Side-chain swaps in a minibinder against a PrcB family protein

The target is a protease complex subunit PrcB family protein from Eubacteriales, possibly a single domain of it.

Target sequence: MERAKQVLLILLLAGALAGCGWKNLDSEKEEALDFTVVKEEDLPEAVEEILETKKAEPFQMSYQSDGYLYLLQGYGQQNSGGFSIQVKKLAATEDAIYFSTELLGPQTKEQQKGGVSCPYLVVKTQYRDLPVVFE

Starting binder sequence: EVVVRVDNDEVVDVYIRRRGDRRIFLFELRSGSFIFVALRDDEVRAEELGRNLRAEYRIEDGREFVYVYDEDGNVRLRMELLPSSQ

Predicted structure:
């Protein structure tokens, strides 16, 4: 099995294709996950306190509670109100949960002077014992 | 205003705030997660990763401490409550 450098390199390349790369290429399917946007009054107390602590700066985290997975995305302080946050993806493979969002700016007369906001979004989905990748 | 001392190498930052008659302590860990502690007088509640952890308030040699224990009964975190500067 252990060969000179050339034979080992060939076997490693074949192994790599059958290993992580192979699995990612032909077996990984993304399953879209159902989720609920969580209103402020429905946040777990710990999540609410974390948001109050972190929301002035961009941040991302996950938090599990009572069989749910909470996914938090904050965009930090903005110079105005009128922002919204769109979920671009919440999906799972056998290896991970992928979560991505987009901050949508004010689209009209919302170029307000003053008026500070800290846009954030919390969603909850069924807990899965998988790492979360924030894209 | 409350000042605390924490002897835990995982803790990178501590956030303290008051909510009514309760004091809230958030311990930010190197992993990016948090330990949450709420204290009212000598009643304490602690939580990590959505799980309630056993916790207790103690006075030792005139100094105030909060102990938080993991599921195995080991000390997960100990904080000392220090006199406020004002």
């Amino acid at each position: 099995m252990e060969r000179a450098k050339q034979v080992l390199l060939i076997l490693l390349l074949a192994g790599a294709l059958a290993g992580c790369g192979w699995k990612n290429l032909d077996s990984e399917k993304e399953e879209a996950l159902d989720f609920t946007v969580v209103k402020e009054e429905d946040l777990p107390e710990a999540v609410e306190e974390i948001l109050e602590t972190k929301k002035a700066e961009p941040f991302q985290m996950s938090y599990q509670s009572d069989g749910y997975l909470y996914l938090l995305q904050g965009y930090g302080q903005q110079n105005s109100g009128g922002f919204s946050i769109q979920v671009k993806k919440l999906a799972a493979t056998e290896d991970a949960i992928y979560f991505s969002t987009e901050l949508l700016g004010p689209q009209t007369k919302e170029q307000q002077k003053g008026g500070v906001s800290c846009p954030y979004l919390v969603v909850k989905t069924q807990y899965r014992d998988l790492p979360v990748v924030f894209e | 205003e409350v000042v605390v001392r924490v002897d835990n190498d995982e803790v990178v930052d501590v956030y303290i705030r008051r909510r009514g008659d309760r004091r809230i302590f958030l311990f930010e860990l190197r992993s990016g997660s948090f330990i949450f502690v709420a204290l009212r007088d000598d009643e304490v509640r602690a939580e990590e990763l959505g799980r309630n952890l056993r916790a207790e308030y103690r006075i030792e040699d005139g100094r105030e401490f909060v102990y938080v224990y993991d599921e195995d009964g080991n000390v997960r975190l100990r904080m000392e409550l220090l006199p406020s500067s004002q």

All structures here are computed, and the effects on binding are estimates that no experiment has tested.

Due to Y15R+R22M, the predicted interaction is undermined. In the starting binder, Y15 rests against target T53 and R22 forms a salt bridge with target E45. Methionine cannot replace that charge, and arginine lacks the tyrosine's flat ring. The mutant has no reliable placement on the target, so either loss could be responsible.

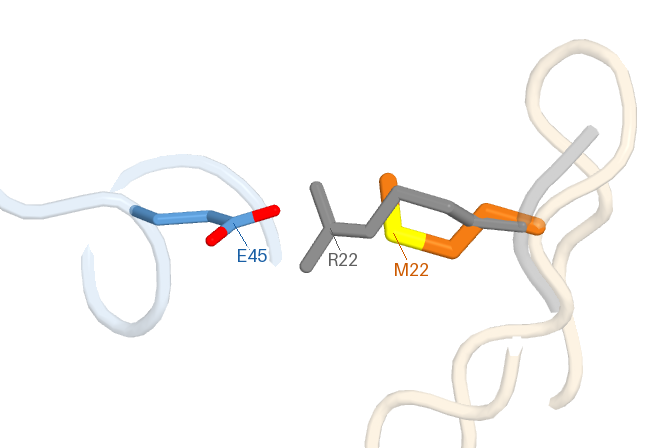
R22M near target E45, with the mutant laid onto the earlier pose; in the close-ups, old side chains are gray, new ones orange and target residues blue. These views use one predicted model apiece and draw its polar contacts as dashes; a bond that most other predictions lack is treated as absent in the text.

Following Y15F+L26H, the binder is predicted to bind more weakly. The first swap removes only a hydroxyl beside target T53. The second puts a polar ring where binder L26 lies against target E49 and I50. I would suspect the histidine, a poor partner for isoleucine, but the pose is uncertain and the swaps are not separated.

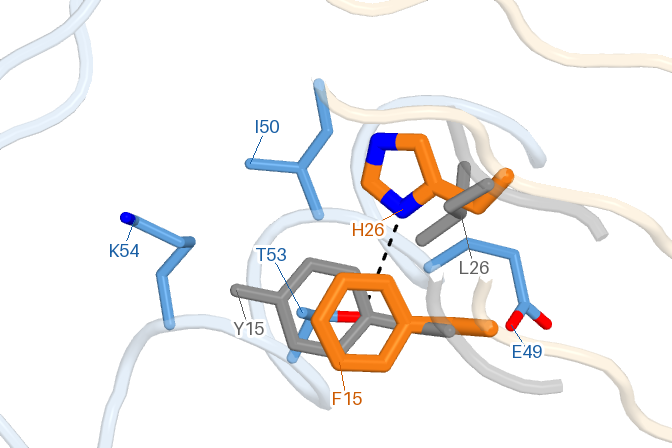
L26H and Y15F with target E49, I50, T53 and K54.

With R17Q+F34Y, predicted binding deteriorates relative to the best design so far, still the starting one. Binder R17 pairs with target E49, touches E52 and hydrogen-bonds to T53; glutamine can hydrogen-bond but has no charge. Binder F34 sits against target I50, K54 and M61, a largely greasy patch where a hydroxyl may be costly to bury. No trustworthy complex emerges to test either idea.

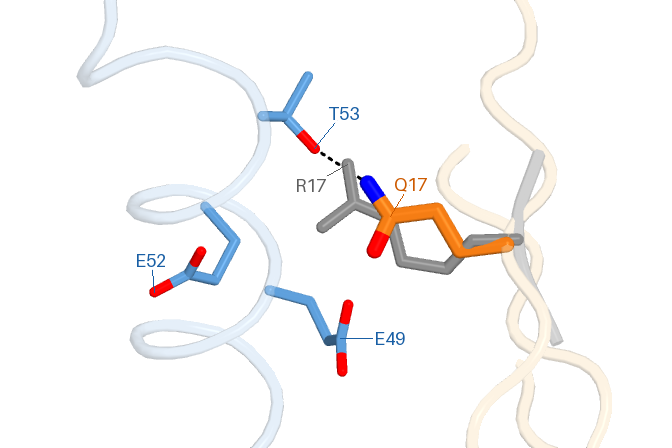
R17Q with target E49, E52 and T53.

For E47S+G50L, computed binding is lower. Binder E47 hydrogen-bonds to target Y63, which serine may be too short to reach. Binder G50, in a loop, makes a backbone hydrogen bond with target Q64, and leucine could restrict the backbone shape that allows it. The mutant's own contacts are unresolved.

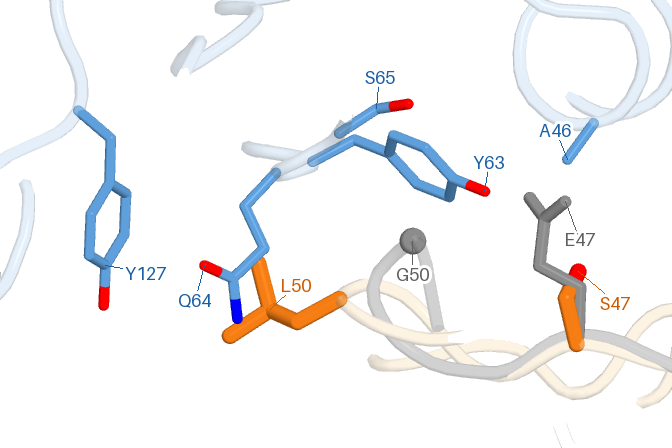
G50L and E47S, laid onto the earlier pose, with target A46, Y63, Q64, S65 and Y127.

Due to I24L+E28R+F36Y, the modeled interaction is weakened, leaving no dependable pose. Binder I24 touches target E49, and F36 lies across target E45, A46 and E49; both get fairly conservative replacements. The charge reversal is the likelier trouble, because binder E28 pairs with target K54 and arginine would set like charges together.

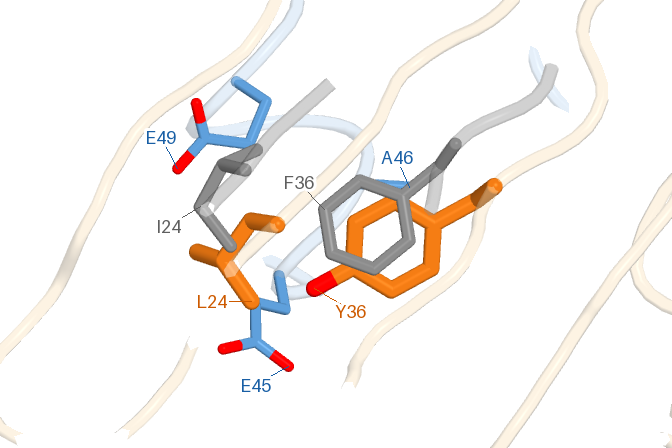
F36Y and I24L with target E45, A46 and E49.

Following R22M+F34Y+E47D, the binder is expected to hold the target less tightly. It again gives up the salt bridge to target E45 and adds a hydroxyl by the I50 and M61 patch, while shortening the acid that reaches target Y63. With the binding arrangement uncertain, I cannot divide the blame.

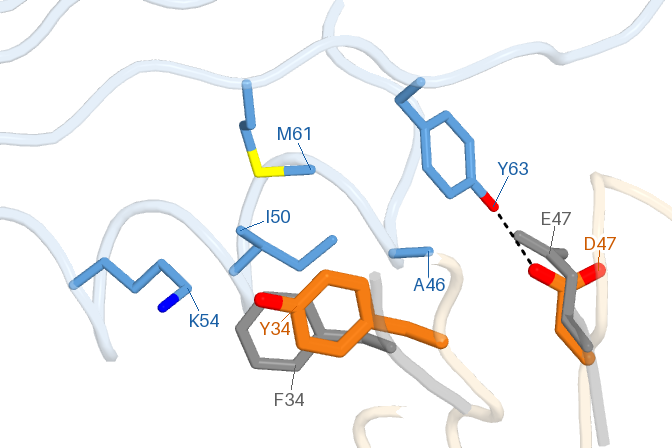
F34Y and E47D with target A46, I50, K54, M61 and Y63.

With R19Y+E47Y, predicted binding falls below that of the best design so far. The mutant cannot be placed convincingly. Binder R19 had a salt bridge with target E49, which tyrosine cannot make, and a bulky ring at binder position 47 may not reproduce the glutamate's hydrogen bond to target Y63.

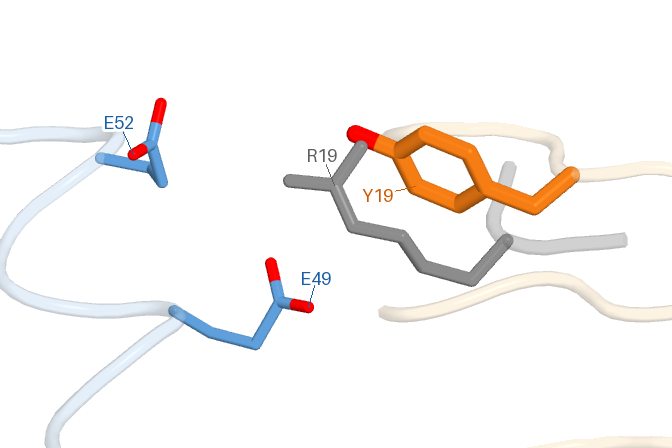
R19Y, laid onto the earlier pose, with target E49 and E52.

For R17K+R51I, predicted binding is higher, and this becomes the best design so far. Binder K17 keeps the arginine's salt bridge to target E49 and hydrogen bond to T53, and adds a salt bridge to E52 and a hydrogen bond to the E49 backbone. Binder R19 now pairs with target E52 too, although F34 loses touch with target M61. In the binder's loop, I51 grazes target Q64, where arginine made no lasting contact. Lysine seems to suit this acidic stretch of helix, but the gain belongs to both swaps together.

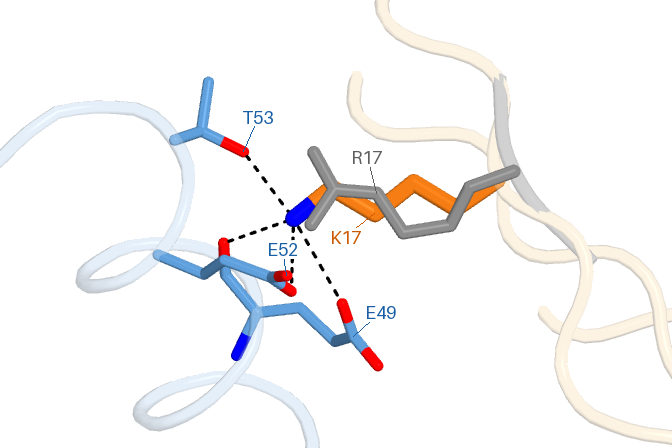
R17K with target E49, E52 and T53, the old binder laid onto the new pose.

Due to E28W+E48V, the predicted interaction is severely undermined. Tryptophan removes binder E28's salt bridge with target K54 and brings much more bulk. Binder E48 has no persistent target contact, so position 28 is the more natural suspect, though there is no credible pose and valine could affect the binder's own strand.

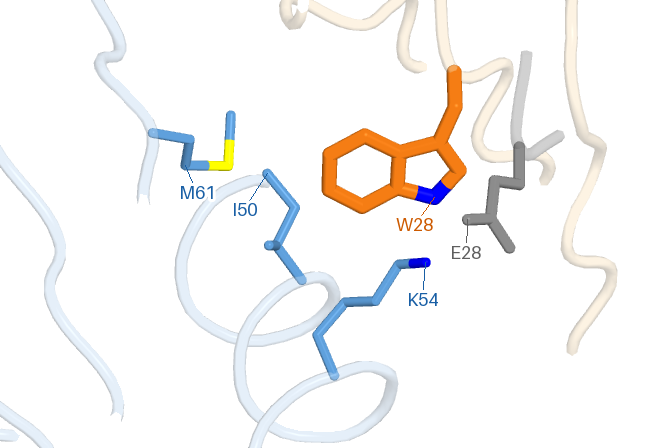
E28W with target I50, K54 and M61.

Following V75L+E80Q, the binder is predicted to bind more strongly, and both swaps are carried forward. Neither position holds a contact with the target, before or after. Binder F34 regains its contact with target M61, perhaps through a small adjustment of the fold, but the contacts offer no direct explanation.

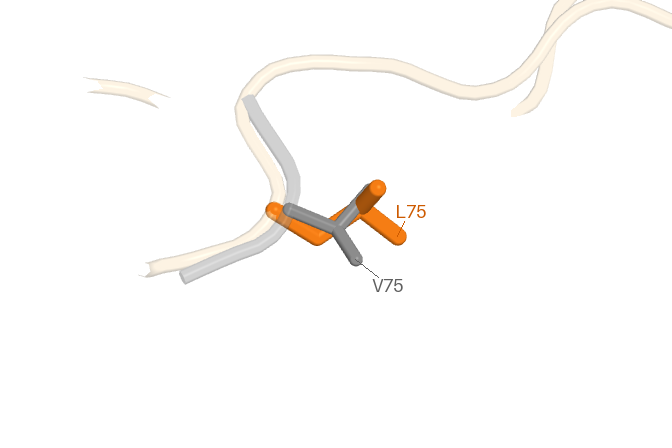
V75L, the old binder laid onto the new pose, with no target residue close enough to draw.

With Y15L+E47L, computed binding deteriorates sharply from the best design so far. By now binder E47 lies against target A46 and Y63 as well as hydrogen-bonding to Y63. Leucine cannot make that bond, and at binder position 15 it offers target T53 less surface than tyrosine. These are inferences, since the mutant finds no well-defined position.

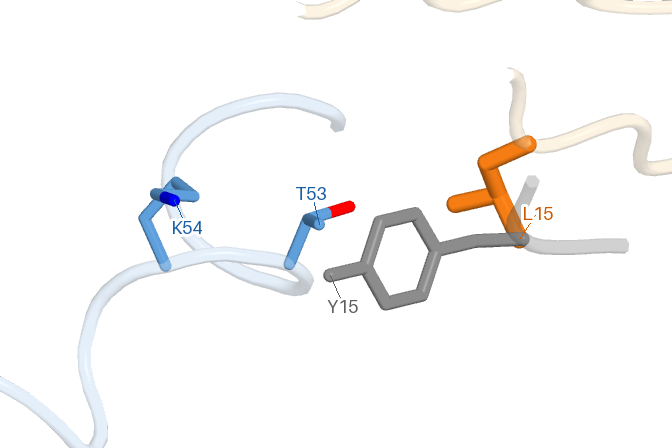
Y15L with target T53 and K54.

For L49V+G50L, expected binding is much lower. In the best design so far, binder L49 nestles against target M61 and makes the backbone hydrogen bond to Q64, while G50 just brushes target Y63 and Q64. A shorter, beta-branched residue followed by a bulky one could pull this loop off the target's strand, though the modeled complex is too uncertain to show it.

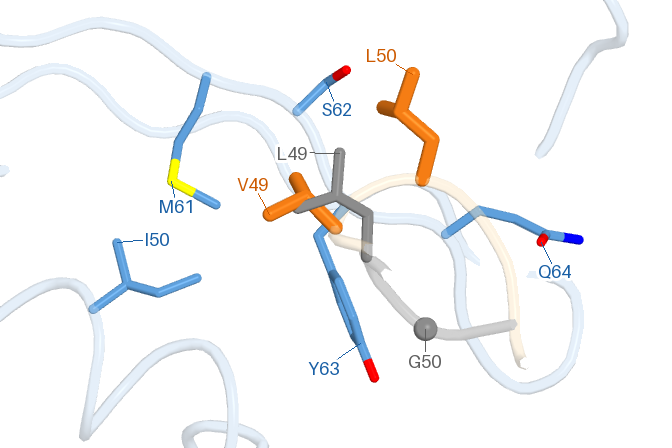
L49V and G50L with target I50, M61, S62, Y63 and Q64.

Due to K17E+L26V+F36K, the modeled interaction is badly eroded, and no reliable pose remains. Glutamate at binder position 17 would face target E49 and E52, turning attraction into repulsion. Valine shortens binder L26's reach toward target I50, and lysine removes the F36 ring from target A46. Even a new positive charge near target E45 and E49 does not rescue the combination.

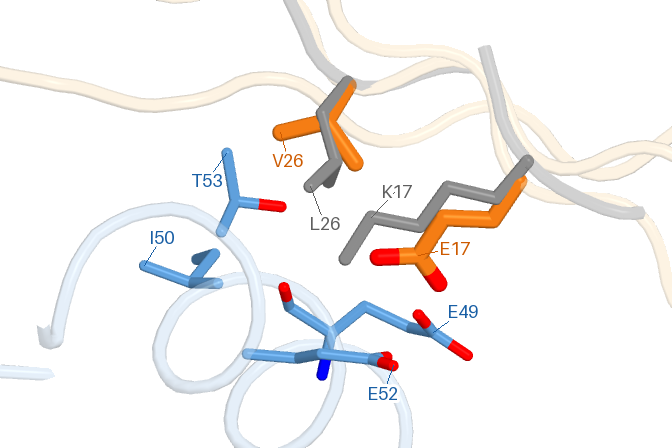
K17E and L26V, laid onto the earlier pose, with target E49, I50, E52 and T53.

Following K17F+F34Y+L49F, the binder is predicted to bind far more weakly. Phenylalanine can make none of binder K17's salt bridges or side-chain hydrogen bonds. The other swaps enlarge binder residues that both touch target M61, and may crowd it, although the resulting geometry is unclear. Every mutant carrying F34Y has lost ground, but always with other swaps present.

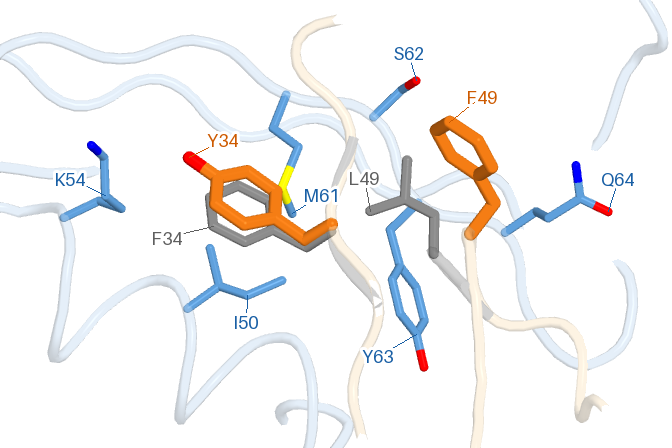
F34Y and L49F, laid onto the earlier pose, with target I50, K54, M61, S62, Y63 and Q64.

With L26Y+R45N, predicted binding drops steeply against the best design so far. Asparagine gives up binder R45's salt bridge with target E45, and tyrosine may be too large for the space L26 fills by target I50. Histidine, valine and tyrosine have now all appeared at position 26 in mutants that cannot be placed reliably, which suggests that leucine's shape matters.

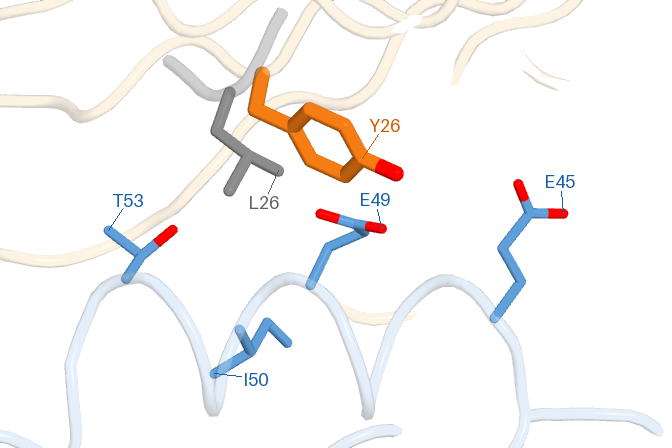
L26Y with target E45, E49, I50 and T53.

For L49I+I51R, computed binding is much lower. Here the new contacts can be read. Binder I49 leans on target Y63, giving up leucine's contact with M61 and its backbone hydrogen bond to Q64. Restoring arginine at binder position 51 loses the isoleucine's packing against Q64. Binder F34 also leaves target M61, and E47 no longer packs against target Y63. The loop's fit seems sensitive enough that even an isomer of leucine may disturb it, though the arginine could contribute just as much.

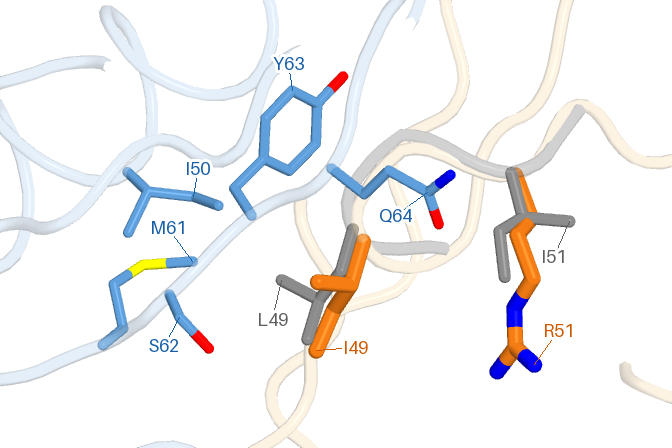
L49I and I51R with target I50, M61, S62, Y63 and Q64.

Due to E28W+F36H, the predicted interaction is greatly weakened. The salt bridge to target K54 is again removed, and a smaller, more polar ring replaces binder F36 over target E45, A46 and E49. The pose is unreliable, but two large losses sharing E28W strengthen the case for glutamate there.

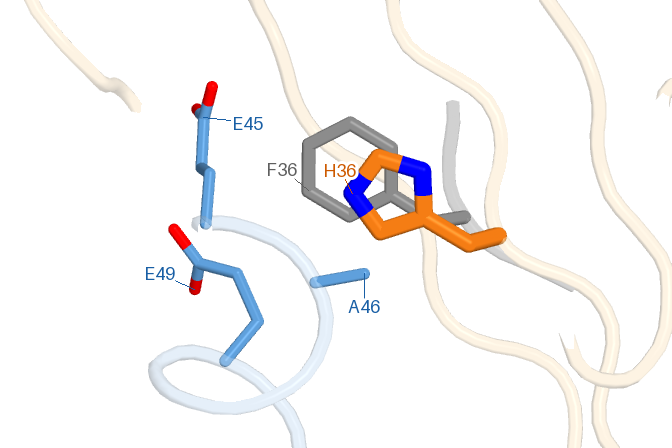
F36H with target E45, A46 and E49.

Following A38S+N52P+L81I, the binder is predicted to bind more strongly, making this the best design so far. None of these positions keeps a contact with the target, and binder L26 and E47 actually lose their contacts with target E49 and A46, respectively. Proline might stiffen the loop just after binder L49 and I51, but the contacts do not explain the gain.

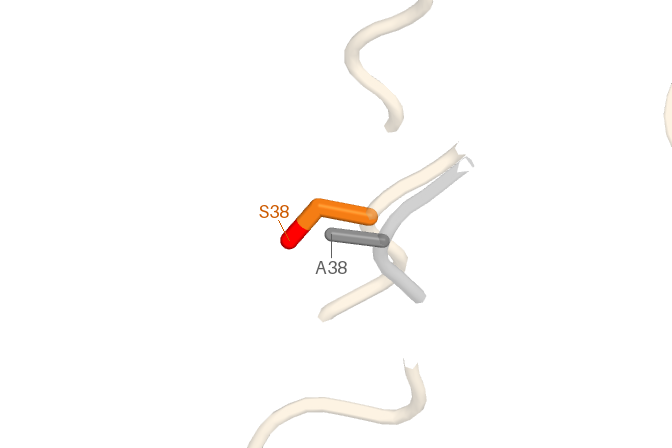
A38S, with no target residue close enough to draw.

With V3R+R5I+E43D, predicted binding stays about level with the best design so far, so these swaps are not kept. All lie on binder strands and make no lasting target contact in either version, which fits their lack of effect.

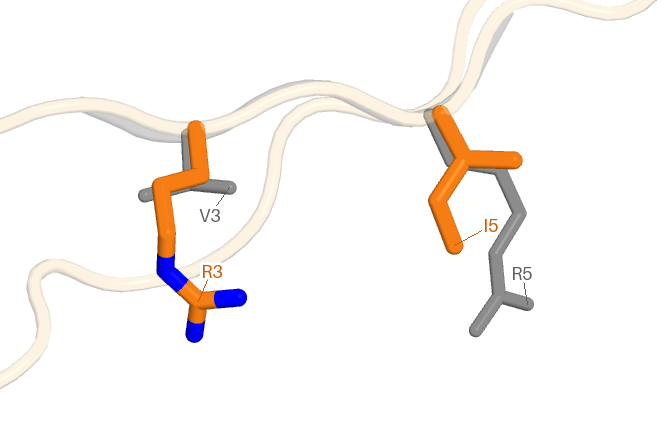
V3R and R5I, with no target residue close enough to draw.

The best design overall carries R17K+A38S+R51I+N52P+V75L+E80Q+L81I. It is predicted to bind far better than the starting design, with a confidently modeled interface.

Final binder sequence: EVVVRVDNDEVVDVYIKRRGDRRIFLFELRSGSFIFVSLRDDEVRAEELGIPLRAEYRIEDGREFVYVYDEDGNLRLRMQILPSSQ

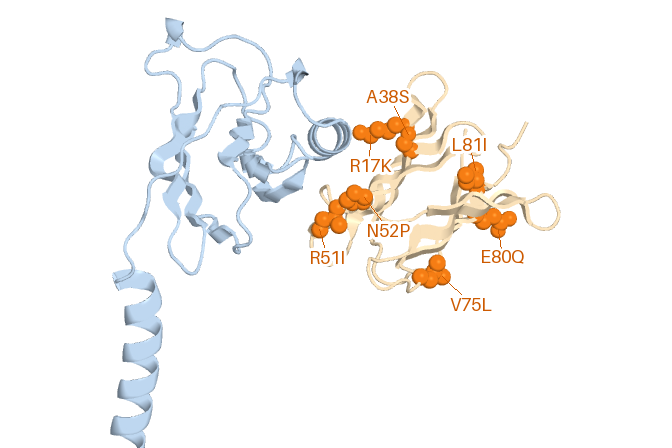
The whole final complex, with the target pale blue, the binder pale orange and side chains that differ from the start as orange spheres.

The predictions favor a binder that matches the charges along the target's helix. That means positive side chains at binder positions 17 and 19 for target E49 and E52, with lysine at 17 also hydrogen-bonding to T53. It also means arginines at 22 and 45 for target E45, and glutamate at 28 for target K54. Among these charges, the models favor well-fitted packing from binder Y15 on target T53, L26 on I50, F34 on I50, K54 and M61, and F36 around A46.

Along the target's strand, they favor binder E47 for Y63 and a loop of L49, G50 and I51, in which the leucine meets M61 and bonds to the Q64 backbone while the isoleucine rests on Q64.

The predictions disfavor neutralizing or reversing the paired charges, resizing or adding polarity to the hydrophobic contacts, and reshaping binder positions 49 and 50. Some swaps away from the interface bring predicted gains that the contacts leave unexplained. Since every mutant combines swaps, the preference at any one position remains an inference.